# An antibody Fv against a yam Bet v I/Major latex protein domain

Greasy side chains at this site lie among amides, hydroxyls and charges, so a binder has to cover the former without stranding the latter away from water. The site is made mainly of helices and loops on a Bet v I/Major latex protein domain-containing protein from Dioscorea. All structures and binding effects here are computed, and none has been measured.

Target sequence: MVVGGFSEELKSSVSPARLWKAAVSHVHIMLPKISPQFVASMEIVQGDGGVGTIKVITFTHAIKELSVLKIHVDEVDEEKFHYKYSVVEGGNPNYESSSYKYKFEPSEDGGCLCKVSGEYKTIGDYEPTEQEKVLGKEGFLNTFMAIDAYLQANPNECA

Starting Fv: VH: QVQLVQSGAEVKKPGSSVKVSCKASGGSSGFIIYSWVRQAPGQGLEWMGGILLFLDTTNYAQKFQGRVTITADESTSTAYMELSSLRSEDTAVYYCARNSNVPSDPLSIWGQGTMVTVSS VL: DIQMTQSPSTLSASVGDRVTITCRASRDIKSLLAWYQQKPGKAPKLLIYLASDLASGVPSRFSGSGSGTEFTLTISSLQPDDFATYYCQQEYDVLLYTFGGGTKVEIK

Co-folded model of the target and the binder:
Amino acid sequence: MVVGGFSEELKSSVSPARLWKAAVSHVHIMLPKISPQFVASMEIVQGDGGVGTIKVITFTHAIKELSVLKIHVDEVDEEKFHYKYSVVEGGNPNYESSSYKYKFEPSEDGGCLCKVSGEYKTIGDYEPTEQEKVLGKEGFLNTFMAIDAYLQANPNECA
Amino acid sequence: QVQLVQSGAEVKKPGSSVKVSCKASGGSSGFIIYSWVRQAPGQGLEWMGGILLFLDTTNYAQKFQGRVTITADESTSTAYMELSSLRSEDTAVYYCARNSNVPSDPLSIWGQGTMVTVSS
Amino acid sequence: DIQMTQSPSTLSASVGDRVTITCRASRDIKSLLAWYQQKPGKAPKLLIYLASDLASGVPSRFSGSGSGTEFTLTISSLQPDDFATYYCQQEYDVLLYTFGGGTKVEIK
Repeated sequence: MVVGGFSEELKSSVSPARLWKAAVSHVHIMLPKISPQFVASMEIVQGDGGVGTIKVITFTHAIKELSVLKIHVDEVDEEKFHYKYSVVEGGNPNYESSSYKYKFEPSEDGGCLCKVSGEYKTIGDYEPTEQEKVLGKEGFLNTFMAIDAYLQANPNECA
Repeated sequence: QVQLVQSGAEVKKPGSSVKVSCKASGGSSGFIIYSWVRQAPGQGLEWMGGILLFLDTTNYAQKFQGRVTITADESTSTAYMELSSLRSEDTAVYYCARNSNVPSDPLSIWGQGTMVTVSS
Repeated sequence: DIQMTQSPSTLSASVGDRVTITCRASRDIKSLLAWYQQKPGKAPKLLIYLASDLASGVPSRFSGSGSGTEFTLTISSLQPDDFATYYCQQEYDVLLYTFGGGTKVEIK
């Protein structure tokens, strides 16, 4: 079993509360709105947003490699802005598991220090290619950065 | 703000190829799609093809399939469009364009255009 | 490919007029439609995306509406700077965009 992942710290001018609302509590509304060209819909199919919640992302035909991504909410702390989810369908088929975390902390300028990370565990001794590792990391980071850019361009959203 | 600067005007003979460059000032993150759009004199806008940088995925309008190649060099922040087997009807202004960091604004940033003239 | 049919092809109007341009898609594209303004010798400029959202710096006299297959660009009170050609573009198929044929707005 091969274990790997990434950790990044990103600085945003958007407050932790706004980022939390857009990326976590209201992501199922926000993501199809922010990226309708790639995300056809996102639905909570089980739960109410707490631990054990299942969310399903349906992609448009623009994403030929993947039609559905299903995630399970592992951790939610609204007071500390800590969030973790695991991919349960639509991930890399050579991974036994993969998960992603957000941790949002206030910065001194009113914005957010965003601590984001991902982790994967392979099936058997499969060695991920560099392209596979970059794709997982960049897919996550690009989605987060699209949410951040949208909130900067739309200061009244998720206020 | 990102600006797109294209290579200069070209005069080409029928049967040859042209390669137009499009250099972005400043980096960007997110789901960035570069498009190439042409406009023949007195005519409308015609989308030729595009590239989604993140997935390195290209697609072309059927009319140009087999004649156009779109690439990007991320180390130089430059996109390229090459059109082969040129004909006189390929005389047009060729634009590169892309979305901002938010993909919902599909062609918010445009280059200045590159005139390509195909004549004998 | 999604075909975009734009009407009228040419429109004559006076300053102060309310101008309406329509765009019809060959299939349901939801609200995934953009409008562009182009003046002679210049690159197109994004006016509206997602059918109704104004791009940055676009005057409020421009508005967009519609969903599904029928879309409208409206200029509430035409100004001298608004004499231009306008294009719709579906943003539904992001790696196969298509444009309408254009509407030239001319001074009467």

Numbering is sequential along each chain and follows no antibody scheme. At the start, heavy-chain CDR-H1 and CDR-H2 lie along the target helix bearing Asn142. CDR-H3 reaches target Ala149 and Tyr150, and joins the light chain around the target's Pro36–Phe38 loop. Each step is made on the running best and compared with it.

## The heavy-chain loops

Step 1 combines heavy-chain p.Phe54Leu and p.Val102Trp, and predicted binding is reduced. Leu54 keeps target Leu135 and Glu138 but lacks the phenylalanine's contact with Gly139. Trp102 rests on target Ile34 instead of Ala149 and Tyr150. Both swaps give up helix packing, so either could be responsible.

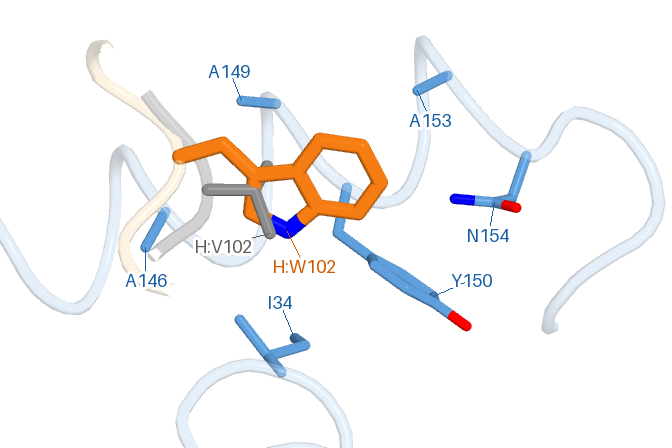
Heavy-chain p.Val102Trp near target Ile34, Ala149 and Tyr150, with the old side chain gray, the new one orange and target residues blue. Throughout, dashed lines are the polar contacts of just the one model drawn; the text counts only contacts that most of the models share.

With heavy-chain p.Ser104Gly in step 2, predicted affinity is lower. Glycine keeps the backbone hydrogen bond to target Gln37 but loses serine's packing on Pro36. Heavy-chain Val102 also leaves target Ala149 and Tyr150, and heavy-chain Pro103 loses its own bond to Gln37. Despite new contacts elsewhere, a more flexible CDR-H3 may sit less securely.

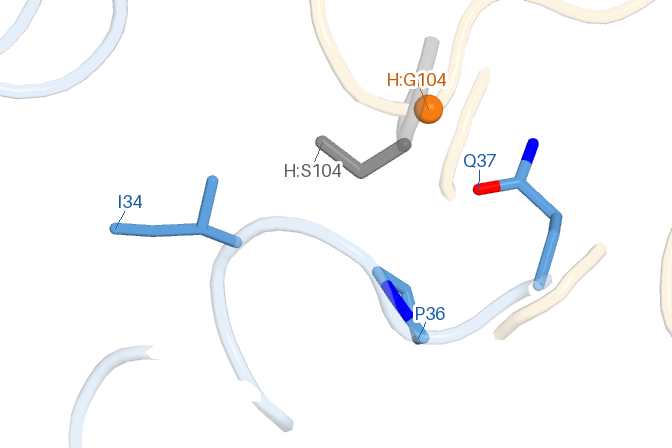
Heavy-chain p.Ser104Gly with target Ile34, Pro36 and Gln37.

Step 3, heavy-chain p.Ser29Ile with p.Val102Ile, is predicted to bind far more weakly. Ser29 only grazes target Asn142 and Met145, and Ile29 finds no lasting contact. Ile102 trades packing on target Ala149 and Tyr150 for a brush with Ala153, while heavy-chain Ser104 loses its bond to target Gln37. The extra nonpolar bulk apparently finds nowhere to settle.

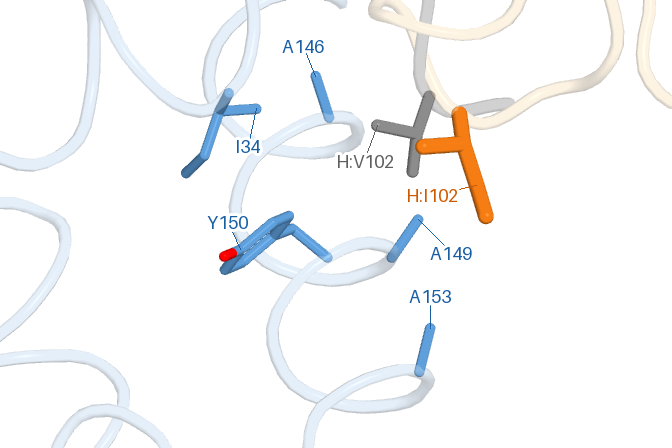
Heavy-chain p.Val102Ile with target Ala149, Tyr150 and Ala153.

Heavy-chain p.Gly30Ser and p.Phe54Gln, together in step 4, sharply reduce predicted binding. Beforehand, the Gly30 backbone hydrogen-bonds to target Asn142, and Phe54 covers Leu135, Glu138 and Gly139. The variant cannot be placed reliably on the target, so its contacts offer no explanation.

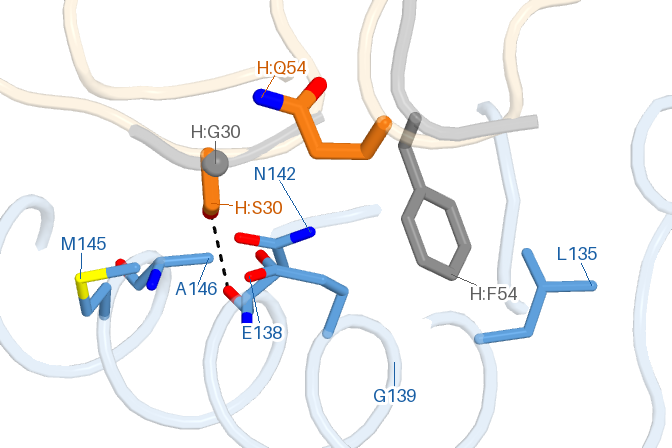
Heavy-chain p.Gly30Ser and p.Phe54Gln with target Leu135, Glu138, Gly139 and Asn142.

In step 5, heavy-chain p.Ser29Arg improves predicted binding. Where serine hardly reaches the surface, arginine forms salt bridges with target Glu8 and Glu138 and packs against Met145. A long aliphatic stem with a positive tip seems well suited to a methionine beside acidic residues. Light-chain Tyr92 also gains a backbone hydrogen bond to target His61. This variant becomes the running best.

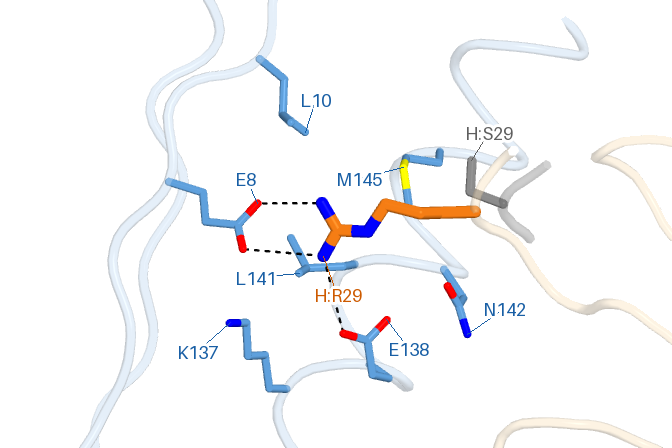
Heavy-chain p.Ser29Arg with target Glu8, Glu138 and Met145.

## CDR-L3 at the target's loops

Step 6 introduces light-chain p.Val94Met, which is predicted to impair binding. Methionine retains valine's contacts with target Gln37 and Phe38 and adds Ala62, but heavy-chain Ser104 loses its backbone bond to Gln37. The longer side chain may disturb the way the two chains share this loop.

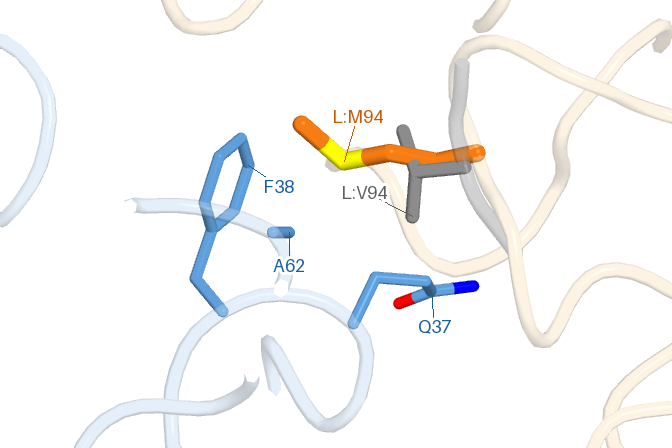
Light-chain p.Val94Met with target Gln37, Phe38 and Ala62.

## CDR-H1 along the Asn142 helix

For heavy-chain p.Gly30Asp, step 7, predicted affinity is much lower. The backbone bond to target Asn142 gives way to a glancing contact, and heavy-chain Arg29 loses target Glu8. Farther off, heavy-chain Pro103 leaves target Phe38 and heavy-chain Ser104 loses its bond to target Gln37, suggesting that the disturbance spreads beyond CDR-H1.

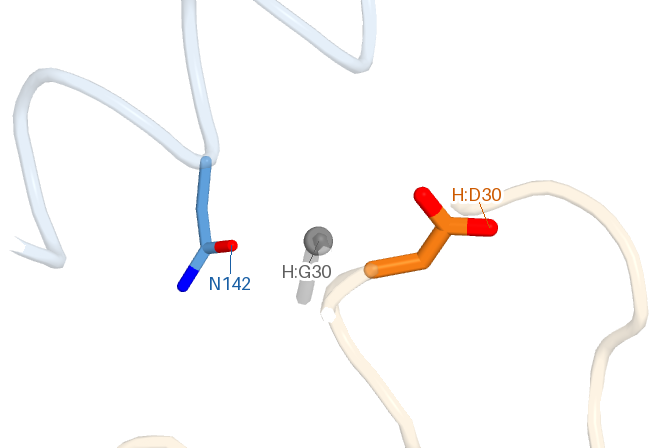
Heavy-chain p.Gly30Asp beside target Asn142.

Step 8 places heavy-chain p.Pro at the same position, as p.Gly30Pro, and the design is predicted to bind much more weakly. The bond to target Asn142 and the bridge to Glu8 disappear again. Since acidic and neutral replacements share these losses, the loop probably depends on glycine's small size or backbone freedom.

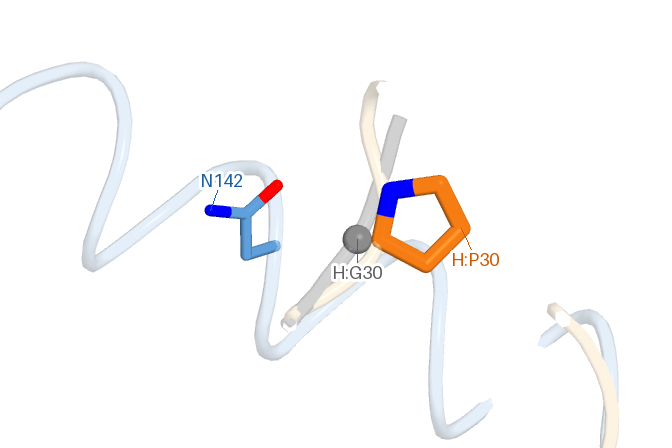
Heavy-chain p.Gly30Pro beside target Asn142.

After heavy-chain p.Phe31Met in step 9, predicted binding is essentially unchanged. Phenylalanine packs on target Asn142 and Thr143, whereas methionine turns to Phe38. Heavy-chain Pro103 gains target Ala146, and light-chain Tyr92 loses its bond to target His61. The aromatic ring appears dispensable, but the running best keeps it.

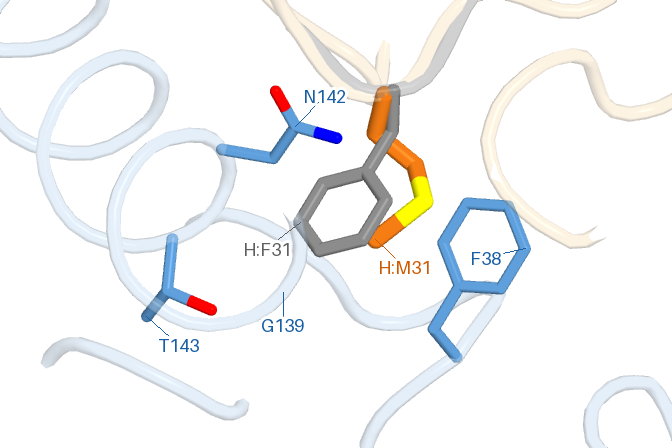
Heavy-chain p.Phe31Met with target Phe38, Asn142 and Thr143.

## CDR-H1, CDR-H3 and the surface between the helices

Step 10 pairs heavy-chain p.Phe31Gln with p.Val102Tyr, and the design is predicted to bind more tightly. Gln31 hydrogen-bonds to target Ser35 and Thr143, which phenylalanine cannot do, and packs on Thr143 and Ala146. Tyr102 keeps valine's current contacts with target Ala146, Ala149 and Tyr150 and extends to Ile34 and Ala153, its flat ring plausibly suiting the low relief of the alanines.

Heavy-chain Phe54 shifts from target Leu135 and Glu138 to Phe38 and Asn142. Heavy-chain Leu55 joins it on target Phe38, while heavy-chain Arg29 gives up target Glu8. Neither swap can be credited alone, and both pass into the running best.

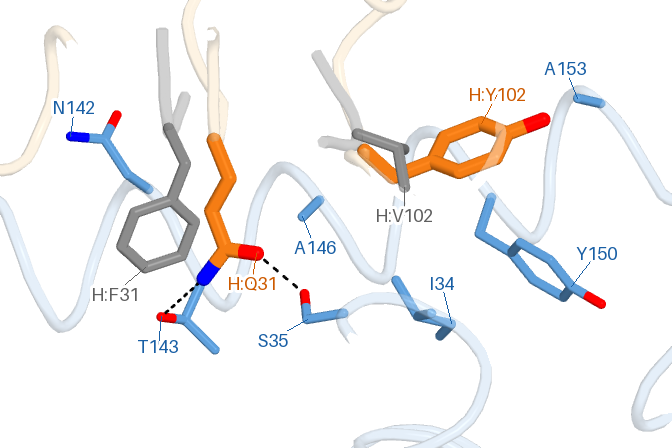
Heavy-chain p.Phe31Gln and p.Val102Tyr with target Ile34, Ser35, Thr143, Ala146, Tyr150 and Ala153.

Predicted affinity is lower with step 11's heavy-chain p.Gln31Trp. Tryptophan still hydrogen-bonds to target Thr143 and packs on Phe38, Ile63 and Asn142, but lacks glutamine's links to Ser35 and Ala146. Heavy-chain Phe54 and Leu55 both leave target Phe38, with Phe54 returning to its earlier patch. The bulky indole may be displacing useful neighbours.

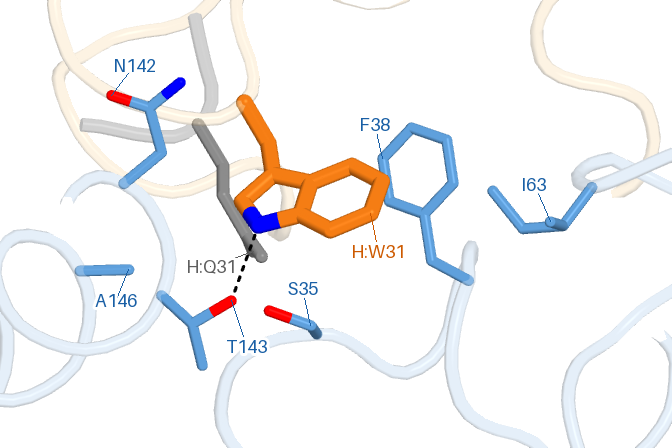
Heavy-chain p.Gln31Trp with target Ser35, Phe38, Ile63 and Thr143.

Step 12 joins heavy-chain p.Tyr102Leu to light-chain p.Val94Tyr, and predicted binding is greatly reduced. The swaps remove the ring spanning target Ile34 and Tyr150 and add bulk where valine meets Gln37 and Phe38. No dependable pose emerges, leaving the cause unresolved.

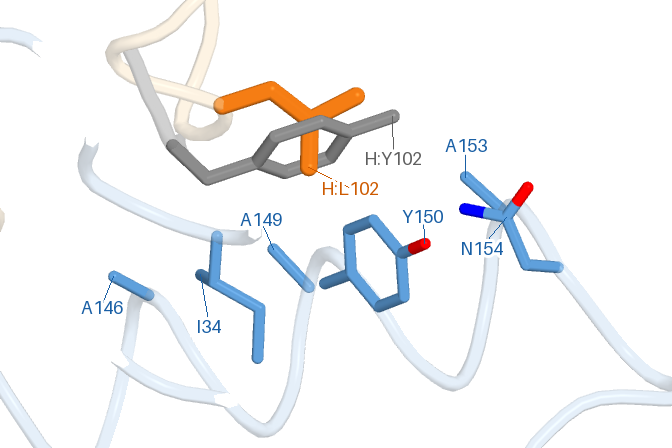
Heavy-chain p.Tyr102Leu with target Ile34, Ala146, Ala149, Tyr150 and Ala153.

Heavy-chain p.Leu52Ile plus p.Tyr102Thr, step 13, is predicted to impair binding. Ile52 packs on target Phe38 as leucine does. Thr102 holds Ile34 and Ala146 but falls short of Ala149, Tyr150 and Ala153. Other losses include the backbone bond between heavy-chain Ser104 and target Ile34. Reduced helix coverage is a plausible cause, though the swaps are not tested separately.

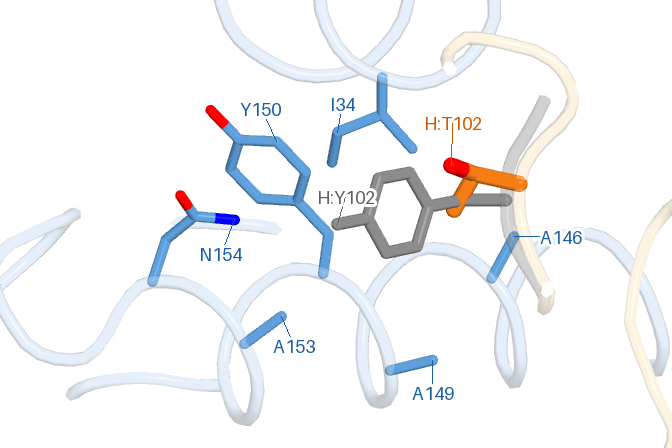
Heavy-chain p.Tyr102Thr with target Ile34, Ala146, Ala149, Tyr150 and Ala153.

In step 14, heavy-chain p.Gly30Gln and p.Asn101Gly give a far lower predicted affinity. Gly30 supplies the bond to target Asn142, whereas Asn101 only skims Ala146 and Ala149. The variant's placement is too uncertain to read contacts from. The result fits the other Gly30 replacements, although Gly101 may contribute.

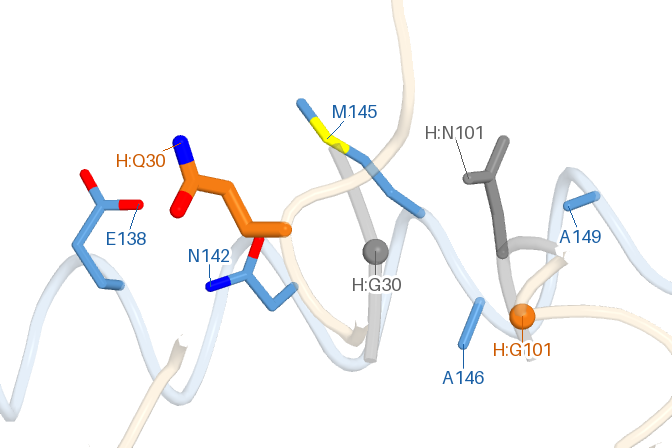
Heavy-chain p.Gly30Gln and p.Asn101Gly laid onto the earlier design's pose, near target Asn142, Ala146 and Ala149.

With heavy-chain p.Ser104Arg in step 15, predicted binding drops steeply. Serine bonds backbone to backbone with target Ile34 and packs on Pro36. Arginine instead bonds to the Lys33 backbone, packs on Ile34 and Tyr150, and makes a backbone bond to Gln37. Meanwhile heavy-chain Gln31 loses target Thr143 and Ala146, so accommodating arginine probably shifts the binder at CDR-H1's expense.

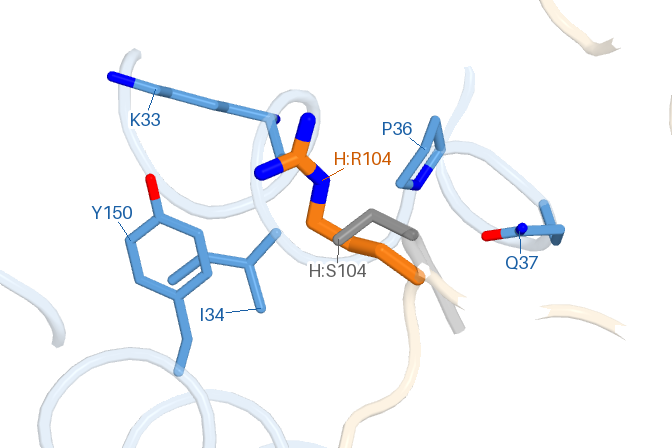
Heavy-chain p.Ser104Arg with target Lys33, Ile34, Pro36, Gln37 and Tyr150.

## The whole interface

The best design overall comes from step 10 and carries heavy-chain p.Ser29Arg, p.Phe31Gln and p.Val102Tyr. Its interface is confidently modelled, and it is predicted to bind more tightly than the starting Fv.

Final Fv: VH: QVQLVQSGAEVKKPGSSVKVSCKASGGSRGQIIYSWVRQAPGQGLEWMGGILLFLDTTNYAQKFQGRVTITADESTSTAYMELSSLRSEDTAVYYCARNSNYPSDPLSIWGQGTMVTVSS VL: DIQMTQSPSTLSASVGDRVTITCRASRDIKSLLAWYQQKPGKAPKLLIYLASDLASGVPSRFSGSGSGTEFTLTISSLQPDDFATYYCQQEYDVLLYTFGGGTKVEIK

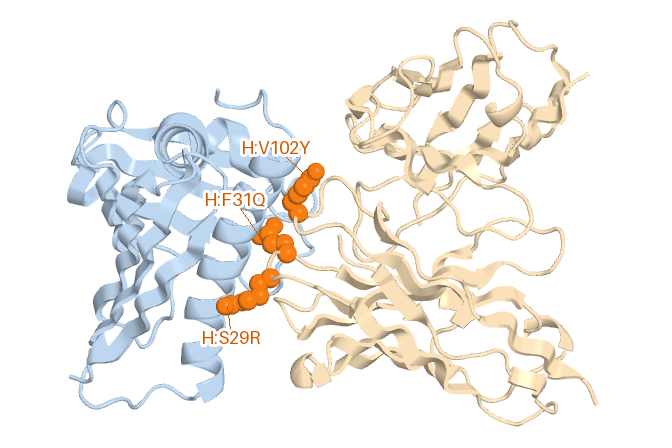
The final complex, with the target pale blue, the binder pale orange and side chains that differ from the start as orange spheres.

Along the target's Asn142 helix, the predictions favor heavy-chain Arg29 against target Glu138 and Met145, followed by heavy-chain Gly30 for the backbone bond to Asn142. They also favor, as a pair, heavy-chain Gln31 for the hydroxyls of target Ser35 and Thr143 and heavy-chain Tyr102 for the nonpolar surface from Ile34 to Tyr150 and Ala153.

Around the target's Pro36–Phe38 loop, they favor keeping compact heavy-chain Ser104 and light-chain Val94. Nonpolar heavy-chain Leu52, Phe54 and Leu55 cover target Phe38 in the final model, although none is tested alone. The predictions argue against replacing heavy-chain Gly30, putting glycine or arginine at heavy-chain position 104, or adding bulk at heavy-chain position 31 or light-chain position 94, where new contacts come at the cost of existing ones.